# Interface mutations in a nanobody designed against a cupin domain-containing protein

The target was a cupin domain-containing protein from Actinomycetes.

Target sequence: MRTLALRGGARVAVVPAEWCDAFGVVIRGRVQLELRDSEPGPILGRGAGFWLRGTGVRALRNPGRRTAKVRVVTPGPARSPASRGTL

Starting nanobody, numbered sequentially along the chain: EVQLLESGGGEVQPGGSLRLSCAASGFTDPIVYMSWYRQAPGKQREWVSTINSQGVTYYAESVKGRFTISRDNAKNTLYLQMSSLRAEDTAVYYCATLTMSYRGGEPHFTFYWGQGTLVTVKP

All structures and effects on binding were computed rather than measured, and may be mistaken.

## 1. V56Y

The CDR2 mutation V56Y left predicted affinity essentially unchanged. Val56 only grazed target Leu44, whereas tyrosine lay against both Leu44 and Pro42. The added contact brought no evident benefit, and the starting design remained the current lead.

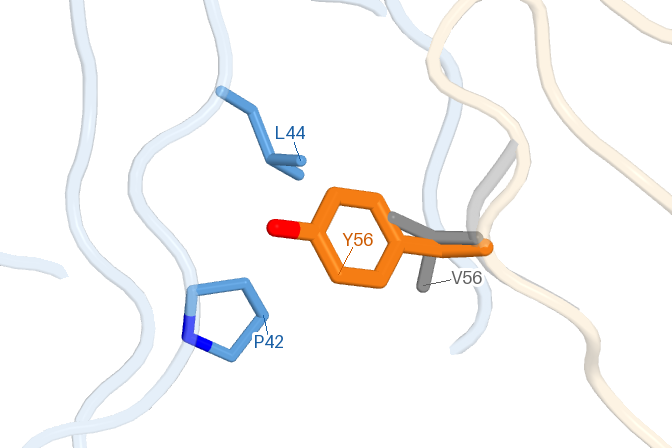
V56Y beside target Pro42 and Leu44, with the old side chain in gray, the new one in orange and target residues in blue. Here and below, any dashes link polar atoms that lie close in one sampled model; the text follows the consensus of the predictions, so the two can differ.

## 2. Y33T, Q54F, Y58D and Y102R

Combining Y33T in CDR1, Q54F and Y58D in CDR2, and Y102R in CDR3 lowered predicted affinity. In the current lead, the three tyrosines rested on target Phe23, the Phe50/Trp51/Thr55 patch and Arg46, respectively, while Gln54 hydrogen-bonded to the target backbone. The variant could not be placed reliably, and this round alone could not apportion the loss.

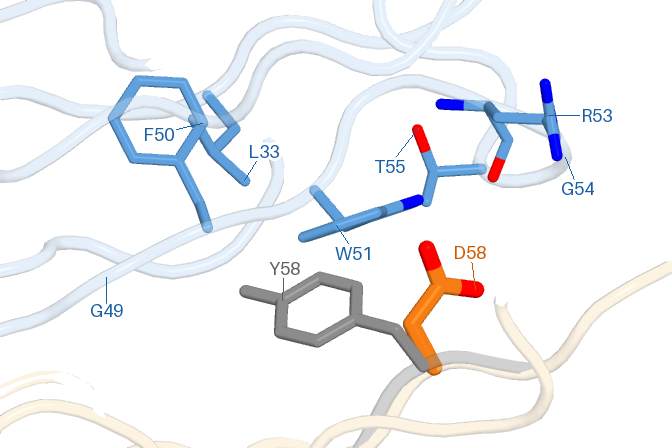
Y58D overlaid on the earlier design's pose, near target Leu33, Phe50, Trp51 and Thr55.

## 3. Y102R

On its own, Y102R was predicted to destabilize the complex. Tyr102 had hydrogen-bonded to the backbone of target Ile27 and leaned against target Arg46. No dependable binding geometry emerged for the variant, but repulsion between the two arginines, along with loss of the tyrosine contacts, was a plausible cause.

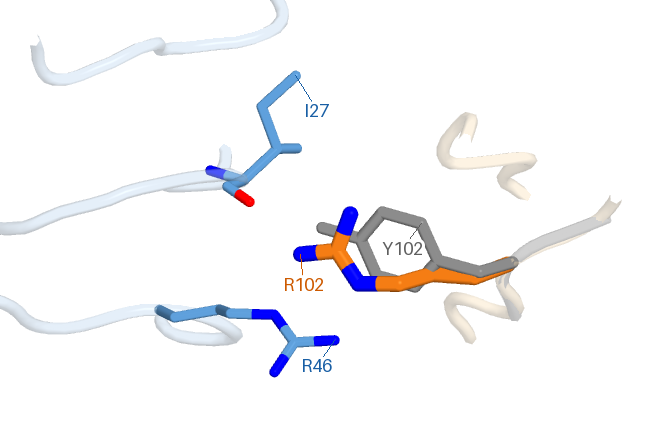
Y102R overlaid on the earlier design's pose, with target Ile27 and Arg46.

## 4. Q54F

The single mutant Q54F ranked lower than the current lead. Gln54 had formed hydrogen bonds to the backbone of target Ile43 and Gly45 while fitting against Leu44 and Ala48. The variant's placement was uncertain. A phenyl ring cannot replace an amide's hydrogen bonds, which suggested that hydrophobic bulk was insufficient here.

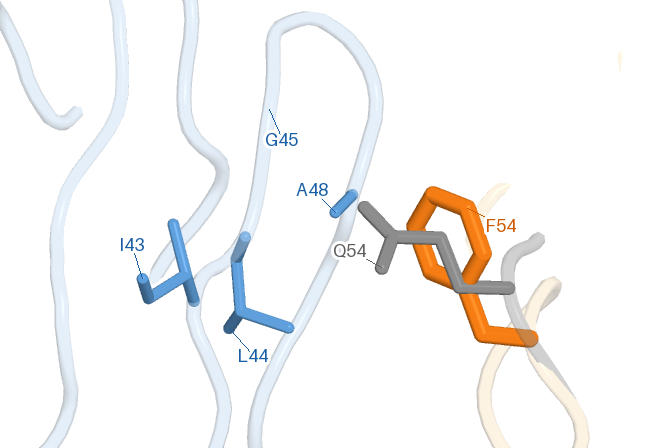
Q54F with target Ile43, Leu44, Gly45 and Ala48.

## 5. Y33A, Q54R, Y102R and F109Y

A variant carrying Y33A, Q54R, Y102R and F109Y was expected to be a weaker binder. Alanine removed the ring that had met target Phe23, and F109Y added a hydroxyl to a CDR3 ring lying against target Val25, Arg71 and Leu87. The Gln54 amide was also lost. The new contacts could not be established, and Y102R had already been unfavorable alone, so the other mutations could not be judged individually.

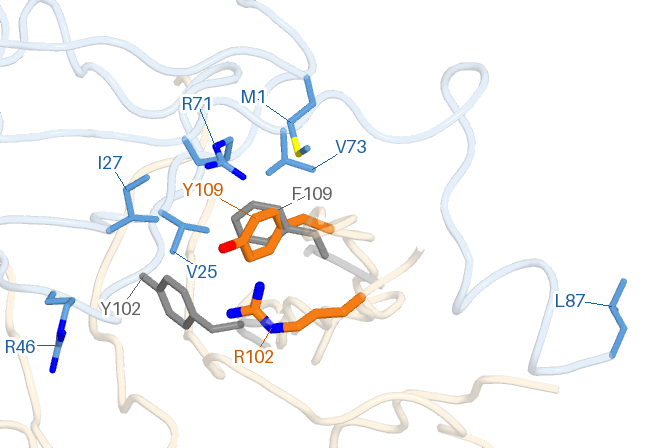
F109Y and Y102R among target Val25, Ile27, Arg46, Arg71, Val73 and Leu87.

## 6. N52H

Predicted affinity was lower with N52H in CDR2. Asn52 had sat against target Gly49 and hydrogen-bonded to its backbone. The histidine variant gave no trustworthy model of the complex. Glycine allows a close approach to the main chain, and the bulkier imidazole may have been unable to reproduce that fit.

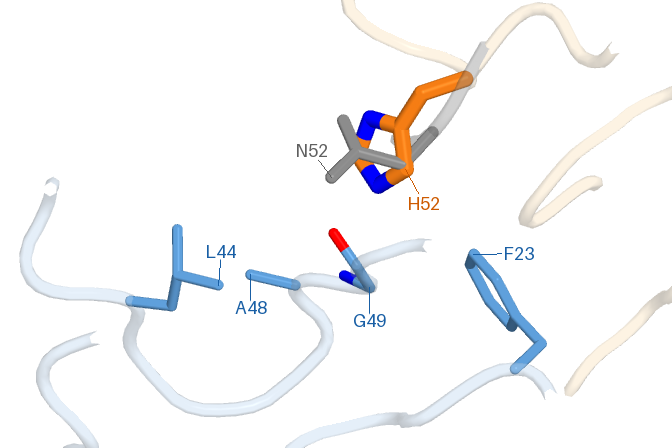
N52H with target Phe23, Leu44, Ala48 and Gly49.

## 7. Y33R, E106R, T110D and F111I

Together, Y33R and the CDR3 mutations E106R, T110D and F111I were predicted to destabilize the complex. Tyr33 had contacted target Phe23, and Phe111 had met target Pro75 and Leu87 while pairing its backbone with Gly85. Glu106 had no persistent partner, and Thr110 only brushed target Gly85. Losing two aromatic rings may have mattered, but without a reliable structure this could not be separated from the three charge changes.

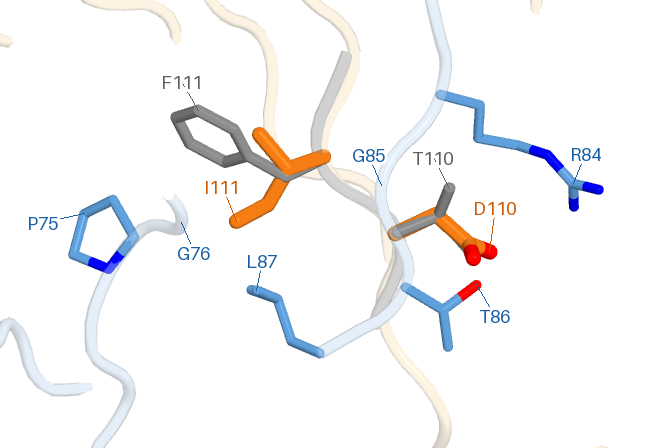
F111I and T110D overlaid on the earlier design's pose, near target Pro75, Gly85 and Leu87.

## 8. Y112T

The CDR3 mutant Y112T ranked about level with the current lead and was not retained. Tyr112 had rested against target Arg84, whereas threonine made no lasting contact. Binder Phe111 also lost its contact with target Leu87. These interactions near the end of the target chain therefore appeared to contribute little.

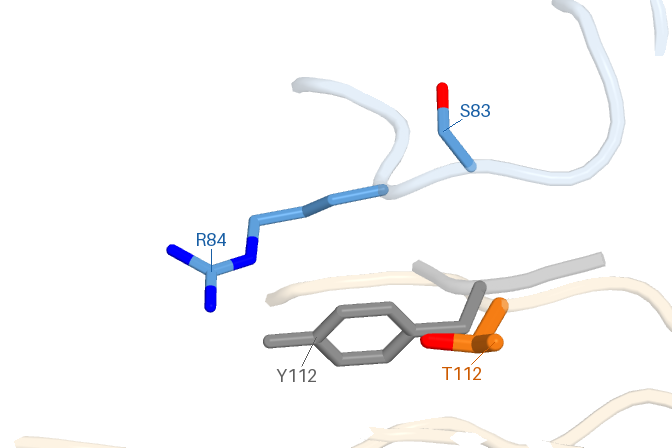
Y112T beside target Ser83 and Arg84.

## 9. Q54E

With Q54E, the nanobody was expected to be a weaker binder. Glutamate is nearly the same shape as glutamine, but its carboxylate cannot donate hydrogen bonds. Although the variant's contacts were unresolved, the result suggested that the target backbone at Ile43 and Gly45 needed a donor, or tolerated a nearby negative charge poorly.

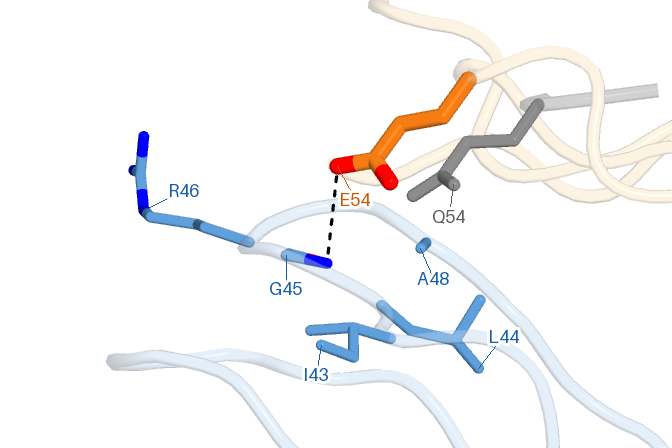
Q54E with target Ile43, Leu44, Gly45, Arg46 and Ala48.

## 10. V32T

V32T in CDR1 was predicted neither to stabilize nor to destabilize the complex. Threonine, similar in shape to valine, kept the contact with target Val25, added one with Gly47 and formed a main-chain hydrogen bond with Gly49. The cost of desolvating its hydroxyl may have offset these additions. Val32 was kept.

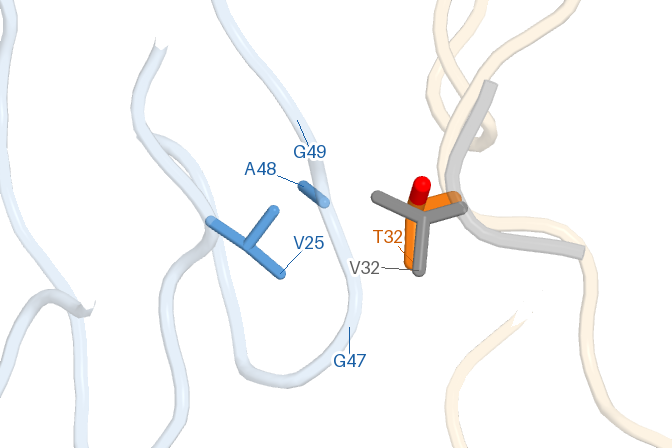
V32T with target Val25, Gly47, Ala48 and Gly49.

## 11. Y58F

Predicted affinity was higher with Y58F, and this variant became the current lead. Tyr58 had lain against target Phe50, Trp51 and Thr55. Phenylalanine kept both aromatic partners and contacted target Leu33 in place of Thr55. This largely nonpolar patch probably suited a ring without a hydroxyl, which is costly to bury unless it finds a hydrogen-bond partner.

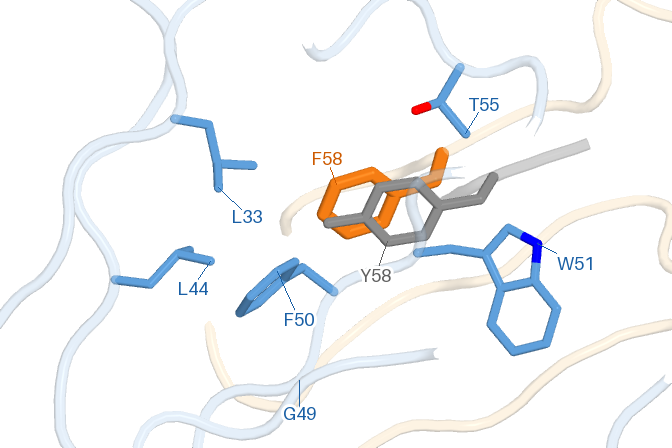
Y58F among target Leu33, Phe50, Trp51 and Thr55.

## 12. F58D

F58D ranked far lower than the current lead. The ring that had covered target Leu33, Phe50 and Trp51 gave way to a short carboxylate, and no convincing bound arrangement was found. The large loss was consistent with removing hydrophobic packing while placing a charge against a nonpolar surface.

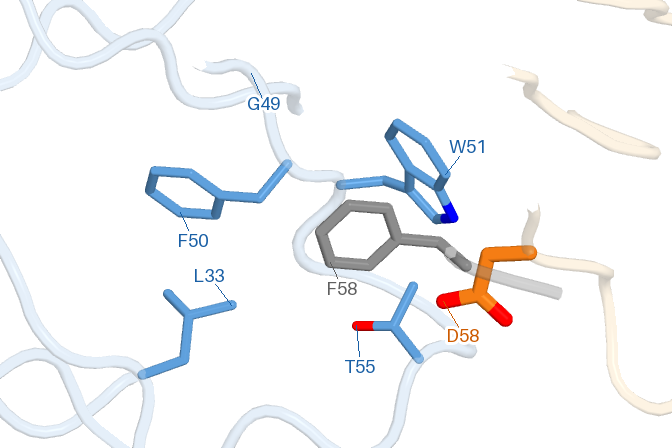
F58D with target Leu33, Gly49, Phe50, Trp51 and Thr55.

## 13. Y33L, L98V, Y102D and Y112S

The combination of Y33L, L98V, Y102D and Y112S was predicted to stabilize the complex and became the current lead. Binder Leu33 kept the tyrosine's contact with target Phe23 and also reached Gly49. In CDR3, Val98 touched target Phe23 as leucine had. Tyr102, which in the preceding lead lay against target Arg46 and hydrogen-bonded to it, gave way to an aspartate that formed a salt bridge with that arginine. Position 112 had no persistent contact in either design.

Elsewhere, binder Val32 gained a contact with target Gly47, and binder Phe111 with target Phe23 and Val73. Charge complementarity at position 102 would fit both this result and that of Y102R, but the round did not isolate any one mutation.

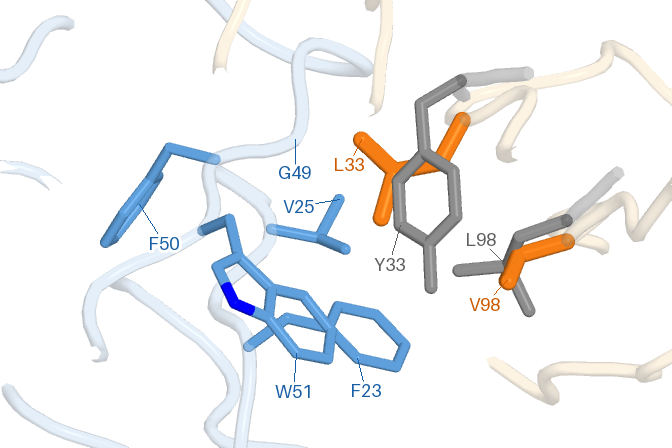
Y33L and L98V with target Phe23, Val25, Gly49, Phe50 and Trp51.

## 14. S112Y

The reversion S112Y made no appreciable difference to predicted affinity. Serine had no steady partner, and the restored tyrosine only skimmed target Pro81 and Arg84. As in round 8, this side chain seemed to matter little, and Ser112 stayed in the current lead.

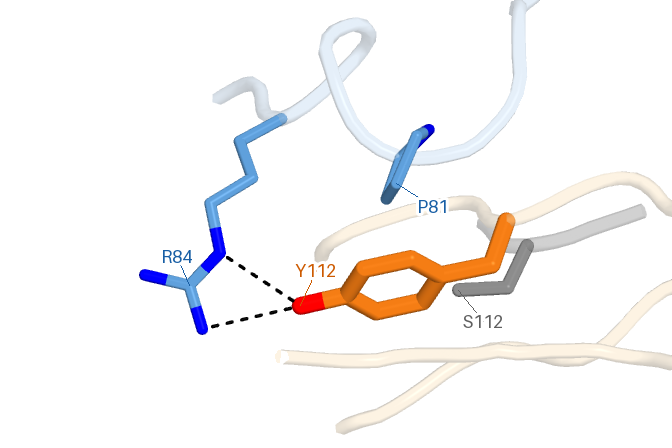
S112Y near target Pro81 and Arg84.

## 15. Q54R

Introducing Q54R lowered predicted affinity. Arginine hydrogen-bonded to the backbone of target Arg46, but gave up glutamine's bonds to Ile43 and Gly45 and its packing against Leu44 and Ala48. Binder Phe111 also lost contact with target Val73. Taken with Q54F and Q54E, this suggested that the site favored a neutral hydrogen-bond donor of glutamine's length.

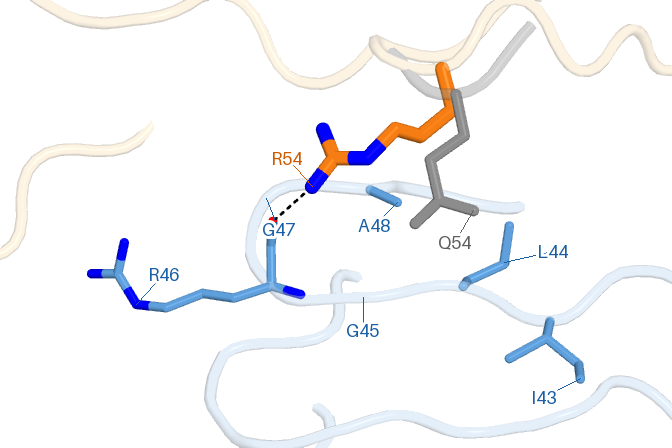
Q54R beside the target segment from Ile43 to Ala48.

## 16. V98L

The reversion V98L ranked higher and was carried forward as the current lead. Val98 had contacted target Phe23, whereas the longer leucine reached target Val73. Binder Thr50 gained a contact with Phe23, while binder Val32 and Phe111 lost theirs with target Gly47 and Val73, respectively. Leucine may have filled the space over these hydrophobic strands better. With round 14, this implied that the gain in round 13 came from Y33L, Y102D or both.

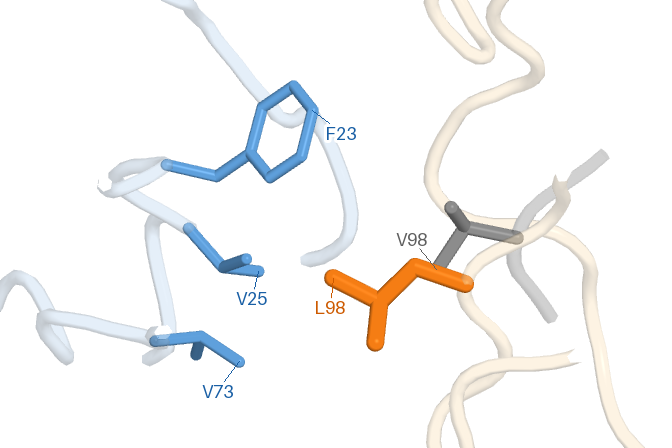
V98L with target Phe23, Val25 and Val73.

## 17. F58E

The F58E variant was expected to be a weaker binder than the current lead. Phe58 had contacted target Leu33 and Phe50. Glutamate lay along target Phe50, Trp51 and Thr55 and hydrogen-bonded to the Trp51 backbone, but no longer reached Leu33. Binder Met100 also gained a contact with target Arg46. The new interactions apparently did not compensate for replacing a ring with a charge on this nonpolar patch, in line with F58D.

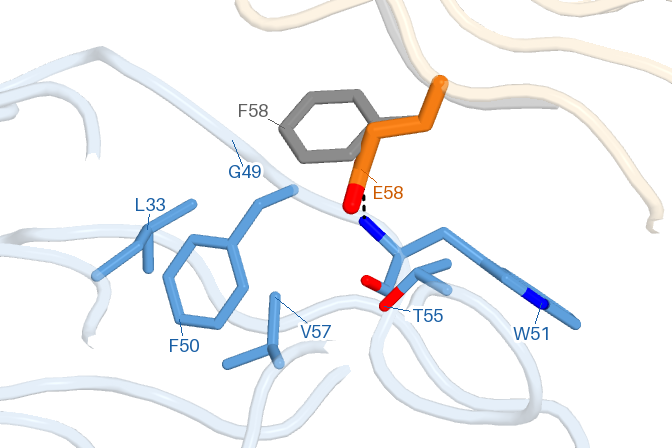
F58E among target Leu33, Phe50, Trp51 and Thr55.

## Final design and predicted preferences of the target

The best design overall was the lead from round 16, which carried Y33L, Y58F, Y102D and Y112S. It ranked far higher than the starting nanobody, and its interface was modelled with confidence.

Final sequence: EVQLLESGGGEVQPGGSLRLSCAASGFTDPIVLMSWYRQAPGKQREWVSTINSQGVTFYAESVKGRFTISRDNAKNTLYLQMSSLRAEDTAVYYCATLTMSDRGGEPHFTFSWGQGTLVTVKP

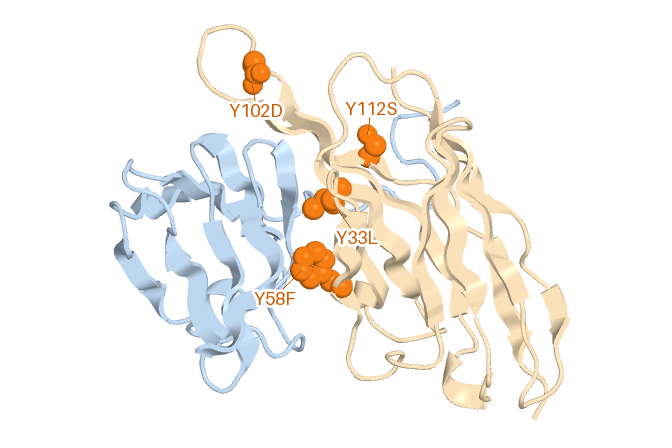
The whole final complex, with the target in pale blue, the binder in pale orange and the side chains that differ from the start as orange spheres.

In CDR2, the predictions favored closely fitting polar residues along the target backbone from Ile43 to Gly49. Binder Asn52, Ser53 and Gln54 all hydrogen-bonded there, and every replacement tried for the two amides ranked lower. Beside them, target Leu33 and Phe50 preferred a nonpolar ring at binder position 58, with phenylalanine ahead of tyrosine.

The target surface around Phe23, Val25 and Val73 was covered mainly by hydrophobic binder residues: Val32, Leu33, Leu98, Phe109 and Phe111. Leucine was preferred to valine at position 98, whereas positions 33, 109 and 111 were changed only in combinations. Acidic binder residues met the target's arginines, Asp102 pairing with Arg46 and Glu106 with Arg71, although neither salt bridge was tested alone. The substitutions tried at positions 32, 56 and 112 made little difference.

Overall, the predictions favored keeping the amides at binder positions 52 and 54, phenylalanine at 58, leucine at 98 and probably an acid at 102. They disfavored histidine at 52, aromatic or charged residues at 54, a carboxylate at 58 and an arginine at 102 facing target Arg46.